The binder covered a largely hydrophobic patch of strands and loops on an Ig-like domain repeat protein from Thermomonosporaceae, where phenylalanine and leucine side chains lay beside small polar residues.

Target sequence: MPSRIISTALAAAATTTGLFALAAAPASAAGGISPASTHIVATSSNVKFAGSLGGLFNFSVTCQTATVAFDTPASGYGPVNLNPGTPSNPSFVNCKDNFGGTATITPHGVWTLSATGGSSPTVTVTIPTGGATFTTSTLPGCTVTAAPSAPAPISGPYTNPPTASMALSASVPFSGVGCGSLSPTGSVTGTFTTSPAVTIS

Starting nanobody (VHH), 119 residues: QVQLVESGGGLVQPGGSLRLSCAASGFTLYDYELYWVRQAPGKGPEWLSHMSEGSGSAKYTDSVKGRFTISRDNAKNTLYLQMNSLKPDDTAVYYCVANRDDEDALAYWGQGTQVTVSS

A model of the two together, with the target as the first chain:
């Protein structure tokens, strides 16, 4: 029988028939992200990218809205690829720097999301190599690249419903072209609320 | 009405000195993070010096450290940049910037003053 994504005994993921009930309800298995196989949009109003010029001057970018969209895995904790974005995923909207300039954050490549379970669940969003570029009107001719030479994880605790949020924070490598003395690392922070709400167990 | 107005720029020989002034109105410089920034023709902005709010602790980039001095006169509500041992590479428009370190703060920028160091 060709495997037509027809449910079978789910332990062997290859083939499934008739009673697609075998792929029906995800079991209340130990560990995973619920609801499974579900499109999630996580939204933040406080994403902040911060760095330093010459180690002397603080510089930050804050966005009015940021989103991360993904499908939860059928079982387990990922990793999963973020969905192809329209216009982008992650999405960063109405970003400004701490000097009043208009900032643009452009994601590149395929970002991923994974989690850990247990009594203190975590979420990790991983920037692929070169996976974001930043410009601001305050620094004409400066382009900053996040994760310039290797993927960079951004992790934090997940609080299950009713809060349904992940509080992400990381030190992330940066490089700059036309940026003067940009420090080679900066920080990324943000609190994202999942919708529909997810439970990590 | 918030304003920053730079003055004191001009033409100077290599090795010479200039003092730039930045007069503030509509706010108190003491309460702000203060900066000097320059932009040379065809180049991106270069952030040269920082003075912290309150204490007035000063920092400099390597290209000007030892040659330039940032200072503040609270009574005159004026920021200064003393520039010594000037080089042709110091030719630029110089701006003062005032910012508060909070999420809703907008930076104030002066209009700039031209400094030309000509051999």
């Amino acid at each position: 029988m060709p495997s037509r994504i027809i449910s079978t005994a789910l332990a062997a993921a290859a083939t499934t028939t008739g009673l697609f009930a075998l792929a029906a309800a995800p079991a209340s298995a130990a560990g995973g992200i619920s609801p499974a196989s579900t499109h999630i949009v996580a939204t933040s109003s406080n994403v902040k990218f911060a760095g330093s010029l010459g180690g002397l001057f603080n510089f930050s970018v804050t966005c009015q809205t940021a989103t991360v969209a993904f499908d939860t895995p059928a079982s387990g904790y990922g990793p999963v690829n973020l969905n192809p974005g329209t216009p982008s995923n992650p999405s960063f909207v109405n970003c400004k720097d701490n000097f009043g300039g208009t900032a643009t954050i452009t994601p590149h490549g395929v970002w991923t999301l994974s989690a850990t379970g247990g009594s203190s669940p975590t979420v990790t969003v991983t920037i692929p190599t070169g996976g974001a570029t930043f410009t601001t009107s305050t620094l004409p001719g400066c382009t900053v690249t996040a994760a310039p030479s290797a993927p960079a994880p951004i992790s934090g605790p997940y609080t299950n419903p009713p809060t349904a949020s992940m509080a992400l924070s990381a030190s992330v490598p940066f490089s700059g072209v036309g940026c003067g003395s940009l420090s080679p690392t900066g920080s990324v922070t943000g609190t994202f609320t999942t919708s529909p709400a997810v439970t990590i167990s | 009405q918030v304003q920053l107005v730079e003055s004191g720029g001009g033409l100077v020989q290599p090795g010479g000195s200039l003092r730039l002034s930045c007069a503030a109105s509509g706010f108190t410089l003491y309460d702000y993070e203060l900066y000097w920034v320059r932009q040379a023709p065809g180049k991106g902005p270069e952030w040269l010096s920082h003075m912290s709010e309150g204490s007035g602790s000063a920092k400099y980039t390597d290209s000007v450290k030892g040659r330039f001095t940032i200072s503040r006169d609270n009574a005159k509500n004026t920021l200064y940049l003393q520039m010594n041992s000037l080089k042709p590479d110091d030719t630029a428009v110089y701006y003062c910037v005032a910012n508060r370190d909070d999420e809703d703060a907008l930076a104030y920028w002066g209009q700039g003053t031209q400094v030309t160091v000509s051999s």

All structures and binding effects described here were computed, and none was measured. Residues are numbered sequentially along each chain, without an antibody numbering scheme.

At the start, target Phe99 lay against binder Tyr35, Trp47, Val97, Asn99 and Ala107, and target Phe57 against binder Tyr35 and Trp47. Binder Asn99 also hydrogen-bonded to the backbone of target Asn98, while target Leu53, Leu56, Thr138 and Leu139 completed the patch. Each candidate was made from the best design so far, the incumbent, and compared with it.

## Candidate 1

Binder histidine 50 was changed to leucine in CDR2, and leucine 106 to valine in CDR3. His50 had grazed target Leu56 and Phe57, and Leu106 target Gly100. In silico, affinity improved over the starting design, and both changes were kept.

Leu50 and binder Thr61 now rested against target Phe57. Val106 only brushed target Phe99, but binder Ala107 gained a backbone-to-backbone hydrogen bond with that residue. Better nonpolar cover of the ring, the new bond, or both may have helped.

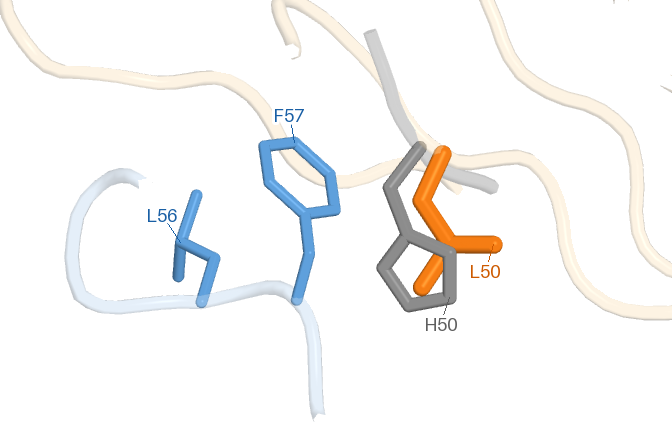
Histidine 50 to leucine, with the old side chain gray, the new one orange, and target Leu56 and Phe57 blue. These views use one predicted model apiece and draw its polar contacts as dashes; the description keeps to bonds found in a majority of the models.

## Candidate 2

Binder tyrosine 35 was changed to asparagine in CDR1, and alanine 105 to proline in CDR3. Tyr35 had lain against target Phe57 and Phe99, while Ala105 had skimmed target Asn98, Phe99 and Gly100. Predicted binding went up, and this candidate became the incumbent.

In a shifted pose, Asn35 retained target Phe99 and Pro105 settled against target Asn98. Binder Asp101 gained a salt bridge to target Lys48 and a hydrogen bond to target Ser60, although binder Ala107 lost its backbone bond. Proline restricts the backbone and may have steadied CDR3.

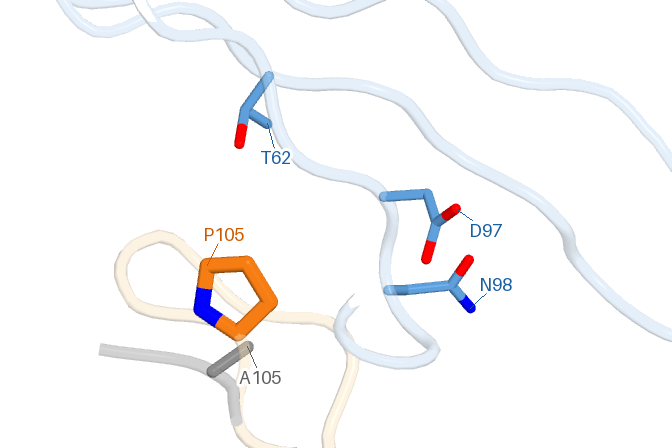
Alanine 105 to proline, overlaid beside target Thr62, Asp97 and Asn98.

## Candidate 3

In CDR3, asparagine 99 was changed to glutamine and aspartate 102 to glycine. Binder Asn99 had engaged target Phe99 and the backbone of target Asn98; Asp102 had no lasting contact. The calculations indicated that the pair favored complex formation, and it was carried forward.

Gln99 preserved both interactions and also packed against target Asn98, which binder Asp101 ceased to do. Gly102 lightly touched target Lys48. The longer amide may have filled the space better, or glycine may have eased the loop's turn.

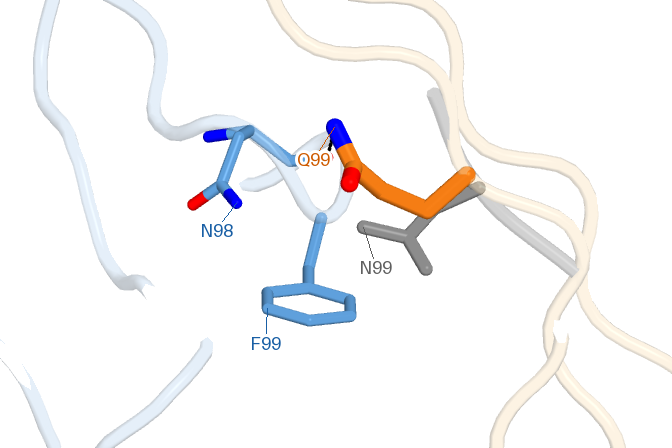
Asparagine 99 to glutamine, with target Asn98 and Phe99.

## Candidate 4

Binder leucine 50, which lay against target Phe57, was changed to serine, and glutamate 103, a CDR3 residue without a stable contact, to glutamine. The result for modelled binding was a large loss relative to the incumbent.

No reliable pose emerged. A small polar serine would plausibly have left the target's ring poorly covered, though the lost charge at 103 could also have mattered.

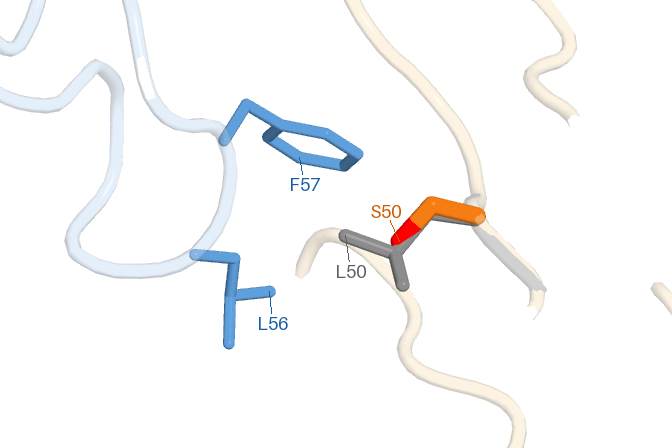
Leucine 50 to serine, overlaid beside target Leu56 and Phe57.

## Candidate 5

Binder glycine 102 was changed to serine and proline 105 to glutamate. The glycine had grazed target Lys48, and the proline had rested on target Asn98. Computed affinity declined sharply relative to the incumbent.

The binder could not be placed with confidence. Glycine and proline both have unusual backbone preferences, so replacing them may have altered the shape of CDR3.

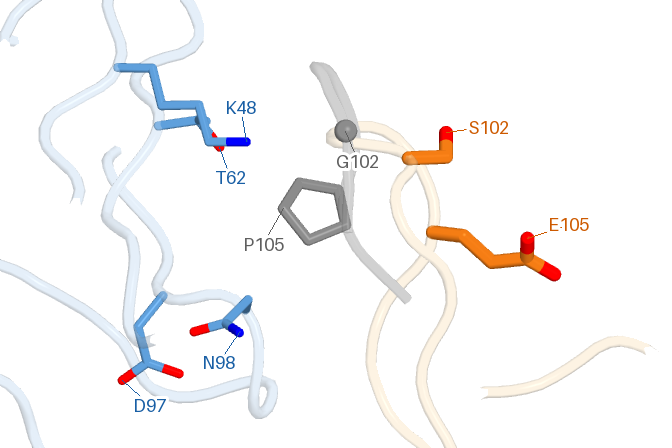
Proline 105 to glutamate and glycine 102 to serine, overlaid near target Lys48, Thr62, Asp97 and Asn98.

## Candidate 6

Binder glutamate 103 and proline 105 were each changed to tyrosine. Only the proline had made steady contact, with target Asn98. The prediction was that binding went down, and the incumbent stayed.

Tyr103 found no regular partner. Tyr105 hydrogen-bonded to target Lys48 and Ser60 and lay against target Thr62 and Asn98, but binder Gln99 lost its bond to the target backbone. The added contacts apparently did not repay the loss of that bond or of proline's rigidity.

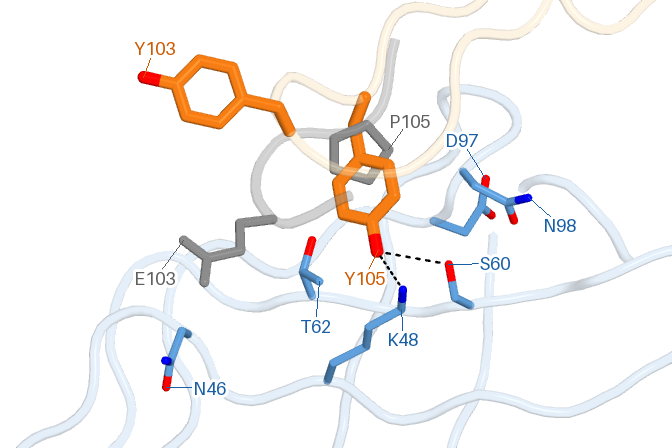
Proline 105 and glutamate 103 to tyrosine, with target residues including Lys48, Ser60, Thr62 and Asn98.

## Candidate 7

Binder valine 97 and glutamine 99, both in CDR3, were each changed to phenylalanine. Both had pressed against target Phe99, and the glutamine had also packed and hydrogen-bonded with target Asn98. The calculations indicated that these changes strongly disfavored complex formation.

There was no trustworthy pose to inspect. The added rings may have crowded the space for target Phe99, and a phenylalanine side chain could not supply glutamine's hydrogen bond.

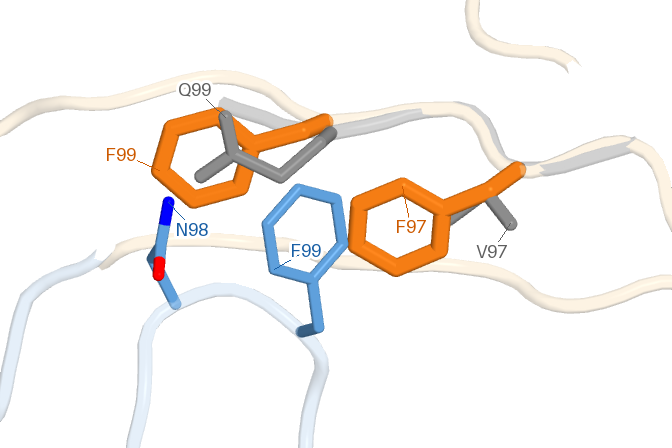
Glutamine 99 and valine 97 to phenylalanine, overlaid beside target Asn98 and Phe99.

## Candidate 8

Binder leucine 50 was changed to histidine, and arginine 100 in CDR3 to tyrosine. Leu50 had covered target Phe57, whereas Arg100 had no persistent contact. Predicted binding to the target showed a large loss against the incumbent.

The complex was too uncertain for contacts to explain this. Histidine may have suited these surroundings less well than leucine, or Arg100 may have supported the loop indirectly.

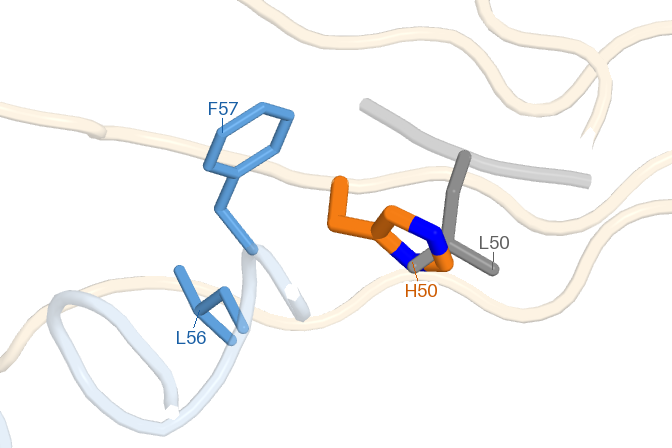
Leucine 50 to histidine, with target Leu56 and Phe57.

## Candidate 9

Binder asparagine 35 was changed to leucine and proline 105 to threonine. They had rested on target Phe99 and Asn98, respectively. In silico, affinity fell far below the incumbent's.

No dependable arrangement was found. Threonine may have loosened CDR3, and branched leucine, although hydrophobic, may have fitted poorly beside the target's ring.

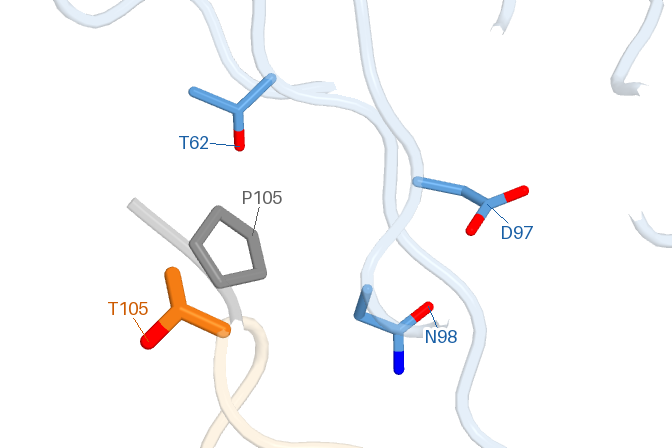
Proline 105 to threonine, with target Thr62, Asp97 and Asn98.

## Candidate 10

Binder aspartate 101, salt-bridged to target Lys48, was changed to glutamate, and valine 106, just touching target Asn98, to leucine. Binding was predicted to be down by a wide margin.

Glu101 kept the charge but held no steady contact. Leu106 packed against target Asn98 while binder Pro105 lost that contact, and binder Pro45 met target Leu139. Side-chain length seemed to matter here, even between chemically similar residues.

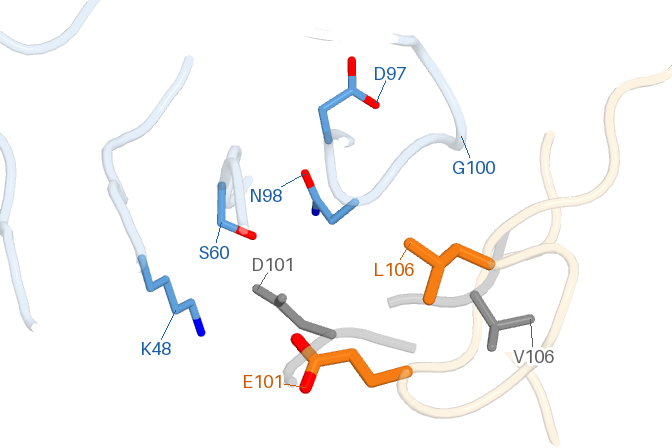
Aspartate 101 to glutamate and valine 106 to leucine, with target residues including Lys48, Ser60 and Asn98.

## Candidate 11

In CDR3, aspartate 104 was changed to isoleucine and proline 105 to lysine. Asp104 had no stable partner on the target, and Pro105 had lain against target Asn98. The calculations indicated that complex formation was heavily disfavored.

The pose was unresolved. A flexible lysine and a hydrophobic residue at a possibly exposed position could each have disturbed the loop.

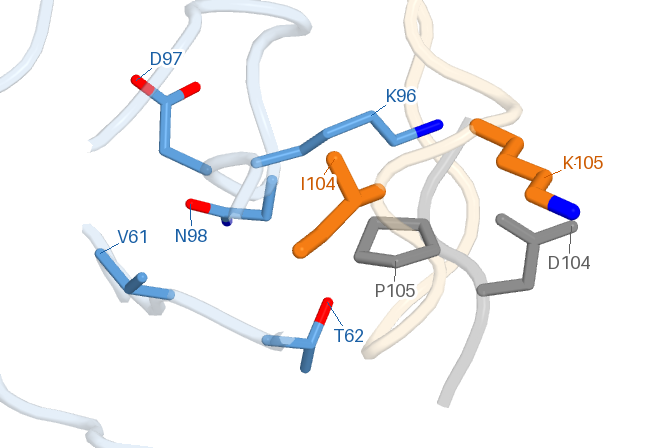
Proline 105 to lysine and aspartate 104 to isoleucine, overlaid near target residues including Lys96, Asp97 and Asn98.

## Candidate 12

Binder leucine 50 was changed to arginine and proline 105 to valine, replacing side chains that met target Phe57 and Asn98, respectively. For computed binding, the result was a large loss relative to the incumbent.

No placement was convincing. Burying arginine's charge against a nonpolar surface was probably costly, and valine lacked proline's backbone constraint.

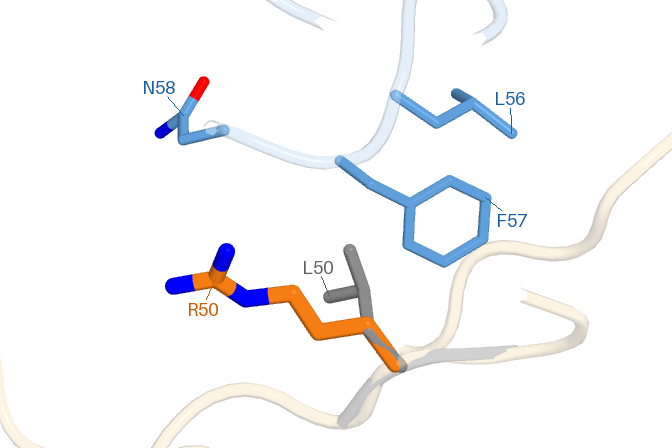
Leucine 50 to arginine, overlaid beside target Leu56, Phe57 and Asn58.

## Candidate 13

Binder leucine 50 was changed to tyrosine and valine 97 to proline. The leucine had contacted target Phe57 and the valine target Phe99. Modelled affinity declined, leaving candidate 3 as the incumbent.

The binder shifted, putting Tyr50 on target Leu56 and binder Pro97, Asn35 and Val37 on target Phe57. Binder Gln39 bonded to the backbone of target Pro140, but binder Asn35 and Trp47 left target Phe99. Cover for one target ring apparently did not compensate for losses around the other.

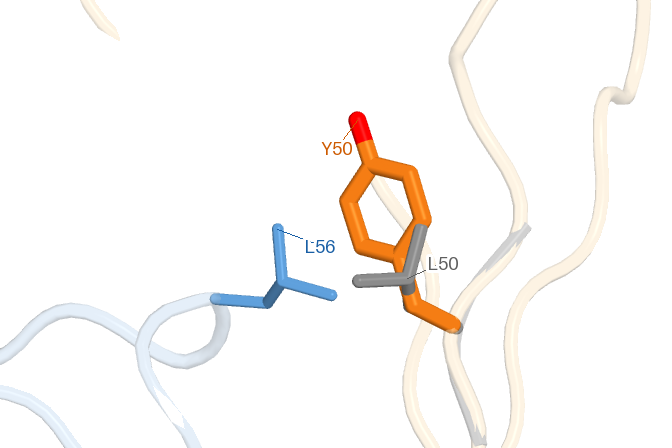
Leucine 50 to tyrosine, overlaid beside target Leu56.

## Candidate 14

Binder asparagine 35 was changed to phenylalanine and leucine 50 to histidine. Asn35 had lain against target Phe99, and Leu50 against target Phe57. Predicted binding went up, and this candidate became the incumbent.

In a shifted pose, Phe35 spanned both target rings, while His50 and binder Glu33 met target Phe57. Binder Pro45 and Trp47 gained backbone hydrogen bonds to target Ser181, though Trp47 left target Phe57 and Thr138. The same histidine had appeared in candidate 8, so its value may have depended on an aromatic neighbor at 35, or that earlier loss may have come from Tyr100.

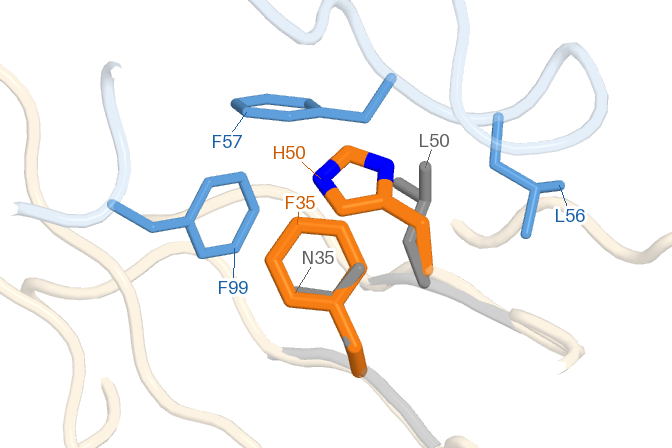
Asparagine 35 to phenylalanine and leucine 50 to histidine, overlaid beside target Leu56, Phe57 and Phe99.

## Candidate 15

Binder phenylalanine 35 was changed to tyrosine, and alanine 107 in CDR3 to proline. Phe35 had touched both target rings, and Ala107 had both packed and shared a backbone hydrogen bond with target Phe99. The calculations indicated that the pair strongly disfavored complex formation.

No reliable pose was obtained. Proline lacks an amide hydrogen and may have disrupted the backbone pairing. Tyr35 had been accommodated in the starting design, although its hydroxyl might have fitted less well here.

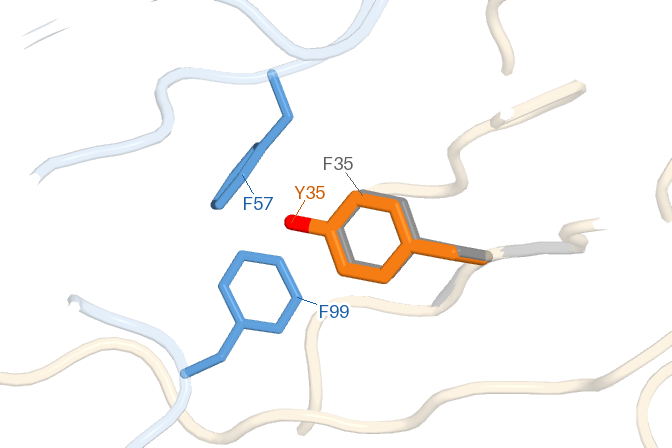
Phenylalanine 35 to tyrosine, overlaid beside target Phe57 and Phe99.

## Candidate 16

Binder phenylalanine 35, which spanned target Phe57 and Phe99, was changed to leucine, and proline 105, which met target Asn98, to alanine. The predicted result for binding was a large loss against the incumbent.

The binder's position was uncertain. Leucine offered no flat aromatic face, and the return to alanine may have made CDR3 more mobile.

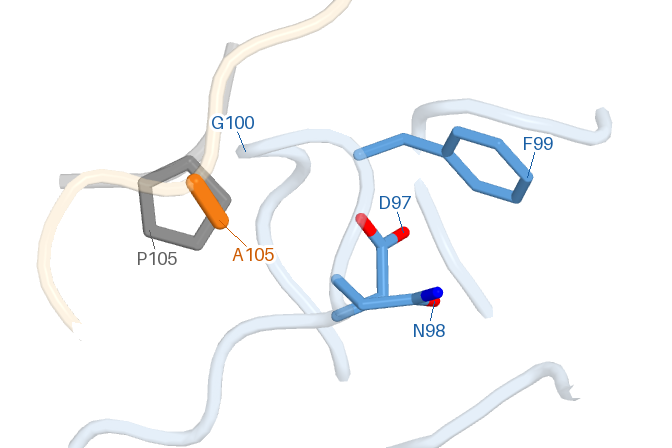
Proline 105 to alanine, with target Asp97, Asn98, Phe99 and Gly100.

## Candidate 17

Binder aspartate 101 was changed to alanine and proline 105 to glycine. In this incumbent, Asp101 only grazed target Asn98, while Pro105 sat against it. In silico, affinity dropped far below the incumbent's.

No well-defined complex resulted. Glycine would have removed both proline's packing surface and its stiffness, though a contribution from Ala101 could not be excluded.

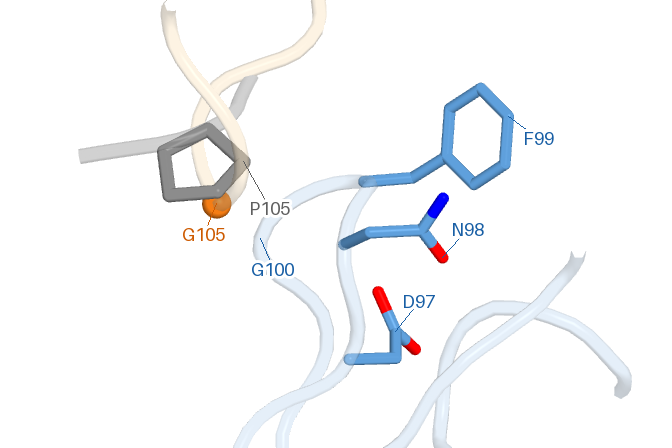
Proline 105 to glycine, with target Asp97, Asn98, Phe99 and Gly100.

## Candidate 18

Binder phenylalanine 35 was changed to aspartate and valine 106 to phenylalanine. Phe35 had bridged target Phe57 and Phe99, and Val106 had skimmed target Phe99 and Gly100. Computed binding was down steeply.

The pose moved, with Asp35 contacting only target Phe57 and Phe106 lying on target Asn98. Despite new contacts with target Leu139 and Pro140, binder Trp47 left target Phe99 and binder Pro45 lost its bond to target Ser181. A small charged side chain probably suited the aromatic patch poorly, and bulk at 106 may have encouraged the shift.

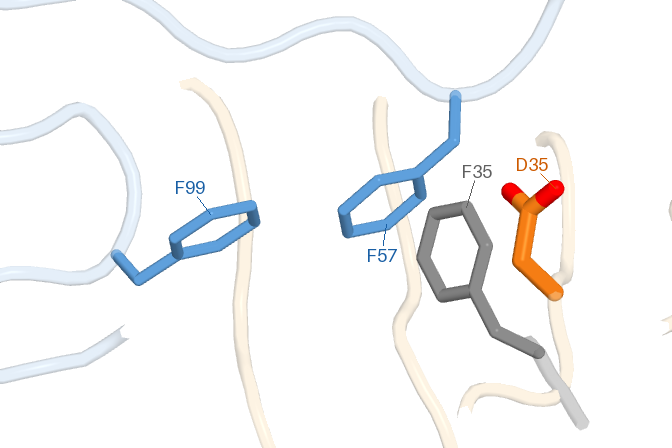
Phenylalanine 35 to aspartate, with target Phe57 and Phe99.

## The resulting interface

Candidate 14 was the best design overall, with predicted binding far better than at the start. It carried tyrosine 35 to phenylalanine, asparagine 99 to glutamine, aspartate 102 to glycine, alanine 105 to proline and leucine 106 to valine, while position 50 had returned to histidine. Its interface was modelled with confidence.

Final sequence: QVQLVESGGGLVQPGGSLRLSCAASGFTLYDYELFWVRQAPGKGPEWLSHMSEGSGSAKYTDSVKGRFTISRDNAKNTLYLQMNSLKPDDTAVYYCVAQRDGEDPVAYWGQGTQVTVSS

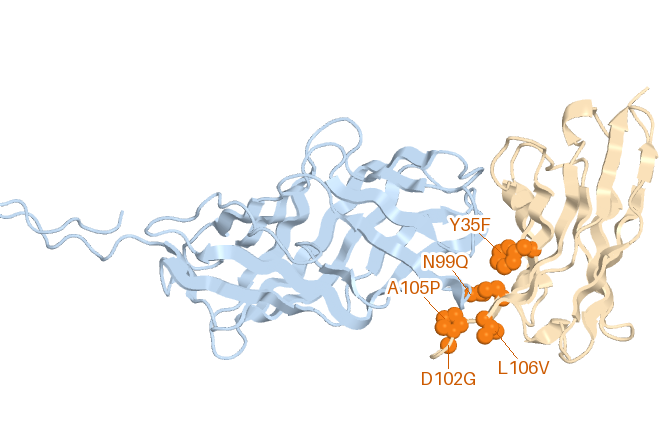
The whole final complex, with the target pale blue, the binder pale orange, and side chains that differ from the start as orange spheres.

The predictions favored a binder that enclosed target Phe57 and Phe99 together. Phenylalanine at binder position 35 reached both, supported by binder Glu33 and His50 on the first ring and by the large Trp47 and compact Val97 and Ala107 on the second. Position 50 accepted leucine or histidine, depending on the accompanying residues. Binder Gln99 also touched both rings. Hydrogen bonds involving backbone atoms surrounded this core, linking binder Gln99 to target Asn98, binder Ala107 to target Phe99, binder Lys59 to target Leu56, and framework Pro45 and Trp47 to target Ser181. In CDR3, the favored designs combined Gly102 and Val106 with Pro105 against target Asn98, and every candidate that replaced this proline fared worse.

Because changes came in pairs, the case against any single residue remained an inference. With that limit, the predictions argued against leucine or aspartate at binder position 35, serine, arginine or tyrosine at 50, aromatic bulk at 97 and 99, proline at 97 or 107, larger side chains at 106, and any change that gained peripheral contacts while loosening the hold on target Phe99.